Interviewer: How does a small helical protein grip a surface made largely of β-strands, rich in threonine and glycine, where greasy patches sit beside histidines and glutamates? That is the problem posed by this site on LppO, a putative lipoprotein from Mycobacterium.

The target sequence is: MTDPRHTVRIAVGATALGVSALGATLPACSAHSGPGSPPSAPSAPAAATVMVEGHTHTISGVVECRTSPAVRTATPSESGTQTTRVNAHDDSASVTLSLSDSTPPDVNGFGISLKIGSVDYQMPYQPVQSPTQVEATRQGKSYTLTGTGHAVIPGQTGMRELPFGVHVTCP

The starting binder, 63 residues long, is: SPEEMRAMIEVFRPLLRRIARRYEREGRPPISEGLRAKLEHYLNRYGREFPPDLVRLFREVLR

In silico complex, binder last:
């Protein structure tokens, strides 16, 4: 068994942080018309991770994120000005989200499927029923949702309310 | 992978914060046995890689 951790460097990293930031503030001549926007920070790769009742799966399929005008007459209704619609799936799981452009985002609707081994939880696409049912945050191109949703479990009648989470990074 | 670890942290942090807030408001209602088992598994397997605030949340919820 190979152990890749034995090469950990101990005393690196702190030394270069404080020196380079201060020396460039005085040369006013270098402020001639900037070359446009600063380069964007490197983005995290697109990915989607779902959790239902503690069971977690990272979806291997393509994450699709499409932003378009909010549709007030949709079912469920979409708030705000624009809606980002997220879809991702693989053989084991799927996620569908409708997220507003507000800060923090409103969750207009969500659906999650998770089938791994004996685990089979299906949260059909559903509205958020109260302001505290689901919480969402956005950081850059990533969204994190946590809350409860109504799930169907095969072999049982009725729906159960189960905890869920989603972490998704759009392309 | 590092990306999967970050995603796991970001899913569990808000989940555990929700549960801990509920404990403060309502006492300690039980979490399901299945959820408890999964949380124990993740803490045991990955706890050394989790940020300290997340480890504290796991321990608070599992107490």
């Amino acid at each position: 068994m190979t152990d890749p951790r034995h090469t950990v460097r101990i005393a690196v990293g702190a030394t270069a942080l404080g020196v380079s930031a201060l020396g460039a503030t005085l040369p006013a001549c270098s402020a001639h018309s900037g070359p446009g926007s600063p380069p964007s920070a490197p983005s995290a790769p697109a990915a989607a991770t779902v959790m239902v009742e503690g069971h977690t799966h990272t979806i291997s399929g393509v994450v699709e994120c499409r932003t378009s005008p909010a549709v007030r007459t949709a079912t469920p209704s979409e708030s705000g000005t624009q809606t980002t619609r997220v879809n991702a799936h693989d053989d084991s799981a799927s996620v569908t989200l409708s997220l507003s452009d507000s800060t923090p985002p409103d969750v207009n609707g969500f659906g999650i499927s998770l089938k791994i081994g004996s685990v089979d939880y299906q949260m059909p696409y559903q509205p958020v029923q109260s302001p505290t049912q689901v919480e969402a945050t956005r950081q850059g191109k990533s969204y994190t949702l946590t809350g409860t949703g109504h799930a169907v479990i095969p072999g049982q009648t009725g729906m159960r309310e189960l905890p869920f989470g989603v972490h998704v990074t759009c392309p | 992978s590092p990306e999967e670890m970050r995603a796991m942290i970001e899913v569990f942090r808000p989940l555990l914060r929700r549960i801990a807030r509920r404990y403060e408001r309502e006492g300690r209602p039980p979490i399901s046995e299945g959820l408890r088992a999964k949380l124990e598994h993740y803490l045991n397997r990955y706890g050394r890689e989790f940020p300290p605030d997340l480890v504290r949340l796991f321990r608070e919820v599992l107490r």

Designer: The binder lays its first helix across the strands, while a loop and its second helix meet the target from Glu53 to Thr56. Every structure and change in binding here comes from a computer model judging predicted interfaces, not from measurement.

Interviewer: The first candidate changes the binder's leucine 15 to serine and arginine 48 to phenylalanine. How does it fare?

Designer: The pair is predicted to be severely damaging. Originally, Leu15 rests against the target's Met51, and Arg48 lies near a like charge, the target's Arg5. Serine gives up hydrophobic bulk, which may matter, but the candidate has no reliable placement and neither mutation can be blamed alone.

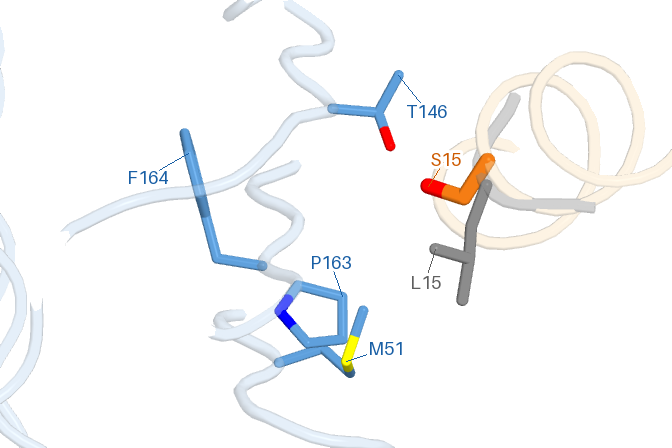
Leucine 15 to serine, overlaid on the earlier pose, with the old side chain gray, the new one orange, and target residues Met51, Thr146, Pro163 and Phe164 blue. The close-ups each come from a single predicted structure, whose polar contacts are dashed; only those that persist from model to model count as bonds in the text.

Interviewer: What about phenylalanine 12 to tyrosine, proline 14 to glycine and tyrosine 42 to phenylalanine?

Designer: Together they are predicted to be advantageous, and this becomes the parent sequence, the one later mutations build on. The binder shifts. Where Phe12 only grazes the target, Tyr12 hydrogen-bonds to its Thr56 and the Gly54 backbone. Gly14 keeps little of proline's contact with target Thr146, and Phe42 loses tyrosine's bond to Thr56. The new hydroxyl may take over from the lost one.

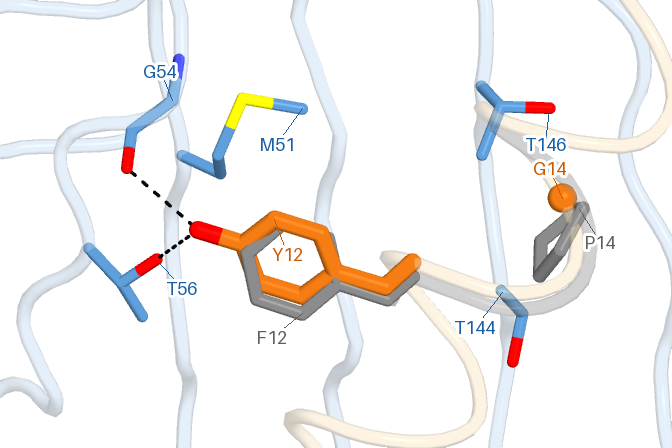
Phenylalanine 12 to tyrosine and proline 14 to glycine, with target Gly54, Thr56 and Thr146.

Interviewer: And alanine 7 to arginine, glutamate 10 to histidine and serine 32 to glycine?

Designer: That combination is predicted to be highly damaging. In the parent sequence, Ala7 and Glu10 lie against the target's His167, and Ser32 hydrogen-bonds to its Glu53. Arginine might crowd the strands, and glycine has no hydroxyl to offer, but the model finds no convincing arrangement to check either idea against.

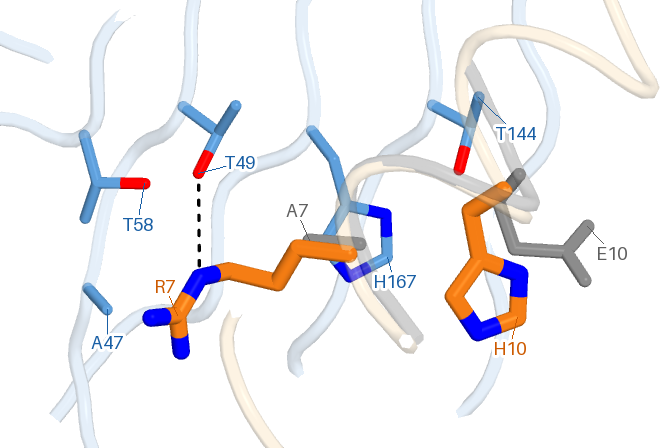
Alanine 7 to arginine and glutamate 10 to histidine, with target Thr49, Thr144 and His167.

Interviewer: Suppose phenylalanine 42 goes back to tyrosine.

Designer: The reversal is predicted to be advantageous and is carried forward. Phe42 has no lasting contact, while Tyr42 brushes the target's Gly54 and Thr56. A hydroxyl suits that polar edge, though so light a touch hardly explains the gain. It suggests the earlier improvement came from position 12, position 14 or both.

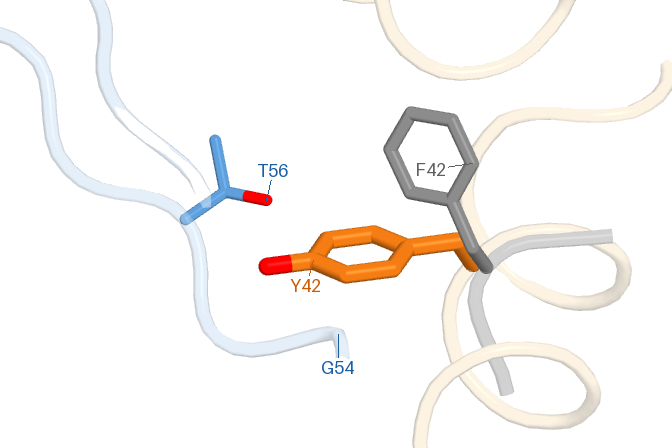
Phenylalanine 42 to tyrosine, with target Gly54 and Thr56.

Interviewer: What comes of glutamate 10 to proline with alanine 20 to leucine?

Designer: We get a new parent sequence, as the pair is predicted to be advantageous. Glu10 touches target Thr144 and His167, whereas Pro10 keeps only Thr144. Neither residue at position 20 makes steady contact. Elsewhere, the binder's Glu4 gains packing against target Thr56 and hydrogen bonds to Thr58, while its Ala7 leaves Thr49 and its Val11 leaves Met51. The benefit may be indirect, through a reseated helix.

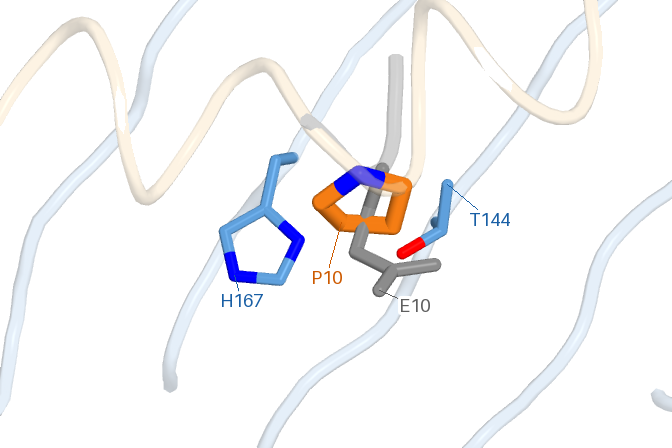
Glutamate 10 to proline, with target Thr144 and His167.

Interviewer: How about valine 11 to phenylalanine and leucine 35 to glutamine?

Designer: These are predicted to be very damaging. Val11 sits against the target's Gly165 and His167, and Leu35 against its Glu53. A phenyl ring may be too large so close to the strand, and glutamine is a more polar packing partner. With no dependable structure, both remain guesses.

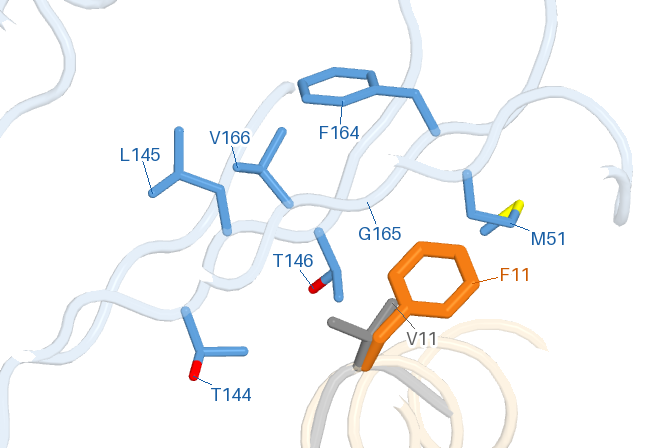
Valine 11 to phenylalanine, overlaid on the earlier pose, with target Met51, Gly165 and Val166.

Interviewer: Take methionine 8 to glutamine and arginine 18 to asparagine.

Designer: The result is predicted to be strongly damaging. Met8 covers target Thr49, Met51 and Thr56. Arg18 forms a salt bridge with target Glu135, hydrogen-bonds to the backbone of Thr132 and Gln133, and lies along Thr146 and Gly147. Asparagine probably lacks the reach and charge for this, though the candidate cannot be placed with confidence and Gln8 may also contribute.

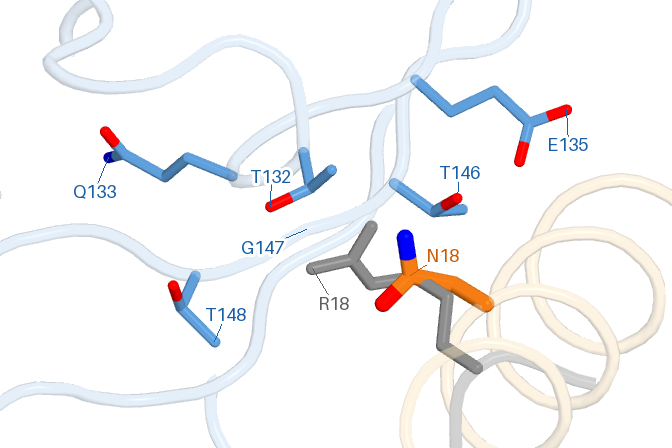
Arginine 18 to asparagine, with target Thr132, Gln133 and Glu135.

Interviewer: What does serine 32 to glutamine do alone?

Designer: It is predicted to be damaging by a wide margin. Like serine, Gln32 hydrogen-bonds to the target's Glu53, and it adds packing there, so the contacts do not explain the loss. Perhaps this loop needs the bond made by a short side chain.

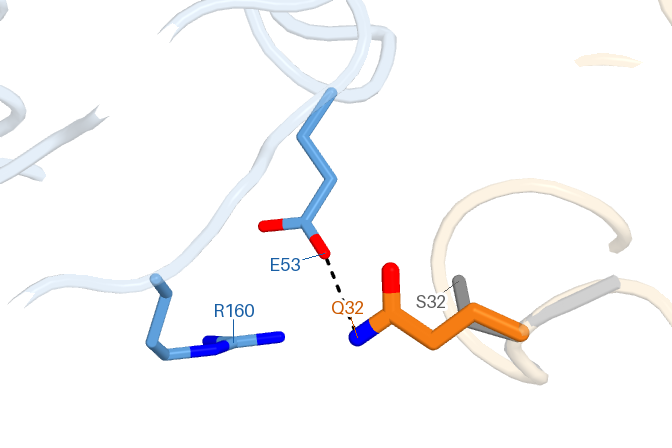
Serine 32 to glutamine, with the old binder overlaid on the new pose, beside target Glu53 and Arg160.

Interviewer: And glutamate 4 to leucine with serine 32 to lysine?

Designer: Those mutations are predicted to be heavily damaging. Leu4 cannot replace glutamate's hydrogen bonds to target Thr58 and only skims Thr49. Lys32 loses the bond to Glu53. The binder moves, pulling its Met8 off target Thr49 and Met51 and its Leu35 off Glu53. Losing polar anchors in separate places plausibly lets it slide.

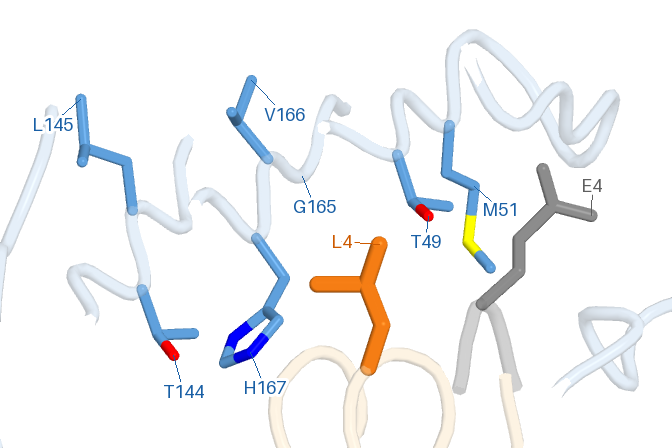
Glutamate 4 to leucine, with the old binder overlaid on the new pose, near target Thr49, Met51 and His167.

Interviewer: What if methionine 8 and tyrosine 42 both change to asparagine?

Designer: That is predicted to be seriously damaging. Asn8 contacts and hydrogen-bonds to target Thr56 but gives up Thr49 and Met51, and Asn42 just grazes Gly54. The binder's Val11 regains Met51, yet its Glu4 loses Thr56 and Thr58. A new polar bond seems poor compensation for the lost packing and anchoring.

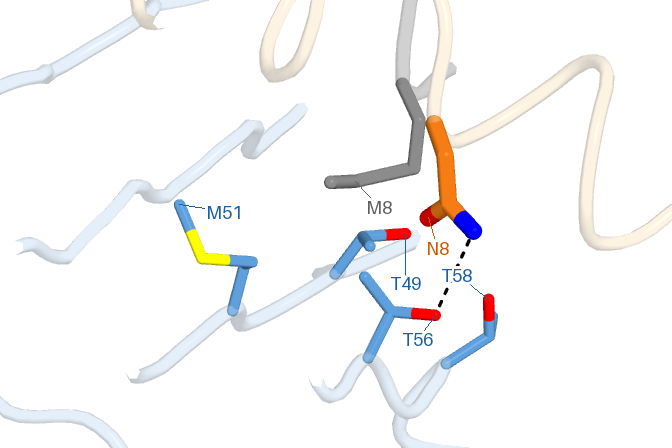
Methionine 8 to asparagine, with target Thr49, Met51 and Thr56.

Interviewer: How do arginine 18 to leucine and serine 32 to alanine compare?

Designer: Relative to the parent sequence, they are predicted to be deeply damaging. Of arginine's partners on the target, Leu18 retains only Gly147, with no salt bridge or backbone bonds. Ala32 hardly reaches Glu53. Both remove hydrogen-bond donors facing target glutamates, a likely cost, though their shares cannot be separated.

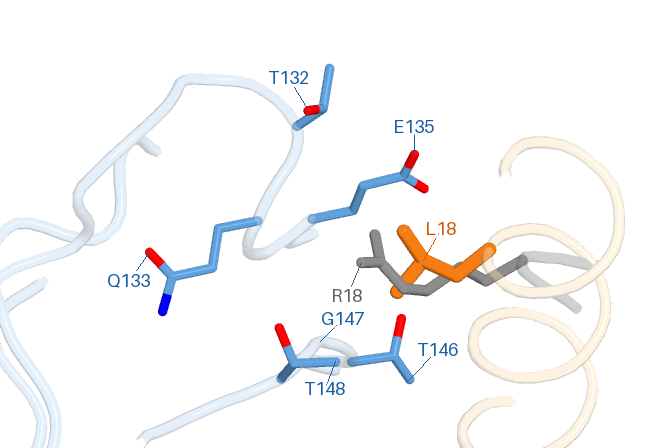
Arginine 18 to leucine, with target Gln133, Glu135 and Gly147.

Interviewer: What about serine 32 to lysine by itself?

Designer: This is predicted to be plainly damaging. Lysine might seem a natural partner for the target's Glu53, but it loses serine's bond and ends up near the target's positively charged Arg160. The binder's Leu35 also leaves Glu53. The loss is smaller than when Leu4 accompanies it, suggesting that Glu4 matters too.

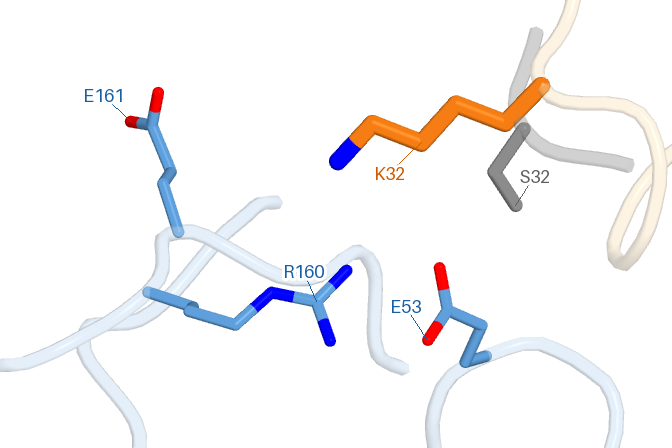
Serine 32 to lysine, with target Glu53, Arg160 and Glu161.

Interviewer: Consider alanine 7 to valine, leucine 15 to threonine and tyrosine 42 to methionine.

Designer: The trio is predicted to be tolerated, an essentially neutral change, so the parent sequence stays. Val7 keeps alanine's contact with target His167. Thr15 settles against Met51, where leucine lightly touches Met51, Thr146 and Pro163, and Met42 only brushes Gly54. The binder's Glu4 gains Thr49, its Pro10 loses Thr144, and its Val11 trades His167 for Thr146. Gains and losses may cancel.

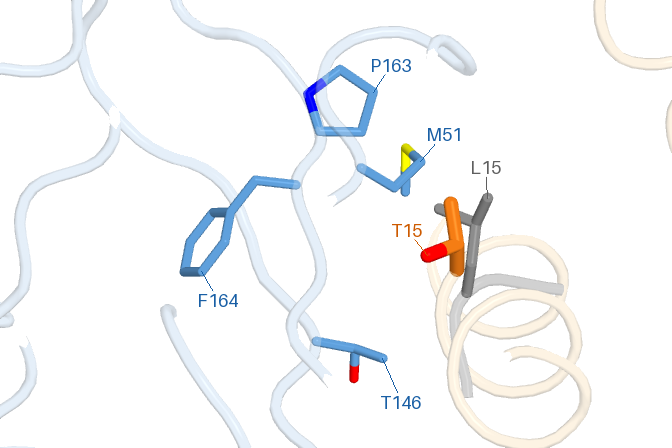
Leucine 15 to threonine, with target Met51, Thr146 and Pro163.

Interviewer: And tyrosine 12 to leucine with lysine 38 to arginine?

Designer: They are predicted to be advantageous, and both enter the parent sequence. Leu12 exchanges tyrosine's hydrogen bond to target Thr56 for packing against Met51, while Arg38 lies along Gly54 and His55 just as lysine does. The binder's Ala7 regains Thr49, its Val11 regains Met51 and its Tyr42 settles onto Gly54, although its Met8 loses Thr49. Better hydrophobic cover of Met51 is a plausible reason, but neither mutation is isolated.

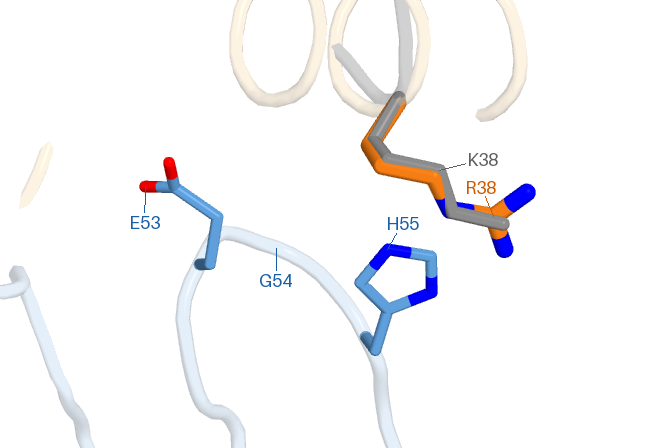
Lysine 38 to arginine, with target Glu53, Gly54 and His55.

Interviewer: What follows from leucine 15 to tyrosine and arginine 21 to lysine?

Designer: This candidate is predicted to be sharply damaging. Leu15 now rests on target Thr146 and Phe164. Tyr15 instead contacts Met51, Pro163 and Phe164 and hydrogen-bonds to the backbone of Glu53 and Gly54. However, Lys21 loses arginine's salt bridge with target Glu135, and the binder's Glu4 loses its bond to the Thr58 backbone. Those losses may outweigh the ring's added contacts.

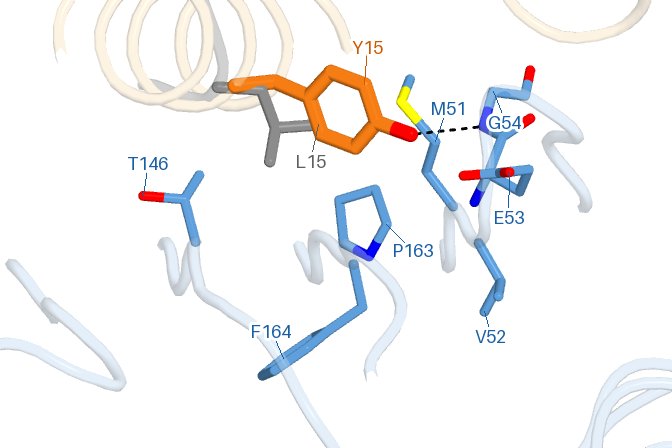
Leucine 15 to tyrosine, with target Met51, Glu53, Gly54 and Phe164.

Interviewer: And arginine 38 to methionine?

Designer: On its own, it is predicted to be damaging. Both side chains lie against the target's Gly54 and His55, so the contacts give no explanation. A positive charge may be useful near the target's Glu53, though no salt bridge appears.

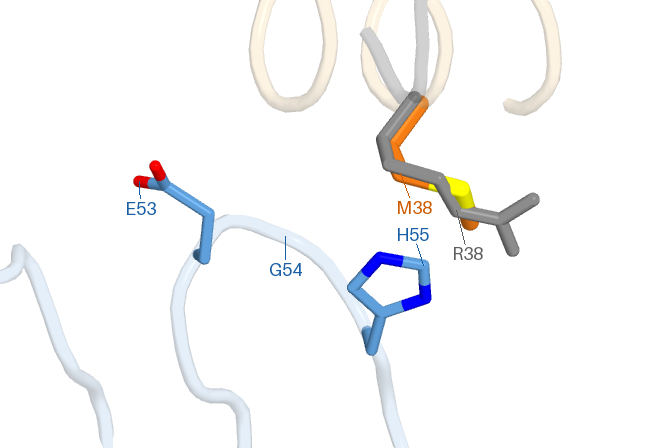
Arginine 38 to methionine, with target Glu53, Gly54 and His55.

Interviewer: Which design comes out best overall?

Designer: The one carrying Pro10, Leu12, Gly14, Leu20 and Arg38, with Tyr42 restored. It is predicted to bind far better than the start, through a confidently modelled interface.

Its sequence is: SPEEMRAMIPVLRGLLRRILRRYEREGRPPISEGLRARLEHYLNRYGREFPPDLVRLFREVLR

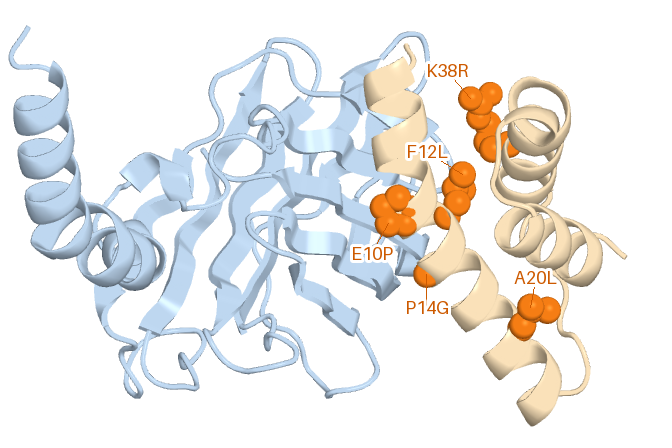
The final complex, with the target pale blue, the binder pale orange and side chains that differ from the start as orange spheres.

Interviewer: So what does this target want from a binder?

Designer: The predictions favor a hydrophobic center held by polar anchors. The binder's Met8, Val11 and Leu12 cover the target's Met51, flanked by compact Ala7 and Pro10 at His167 and by Leu15 at Thr146 and Phe164. At one end of that helix, Glu4 bonds to target Thr58. At the other, Arg18 and Arg21 pair with target Glu135. Along the edge from Glu53 to Thr56, the predictions favor a short hydroxyl at binder position 32, leucine at 35, a long positive side chain at 38 and tyrosine over phenylalanine at 42.

The clearest things to avoid are glutamine or lysine at 32 and methionine at 38. Less certainly, since they come paired with other mutations, avoid amides at 8, large rings at 11 or 15, and replacing Glu4, Arg18 or Arg21. Extra contacts alone do not guarantee better predicted binding.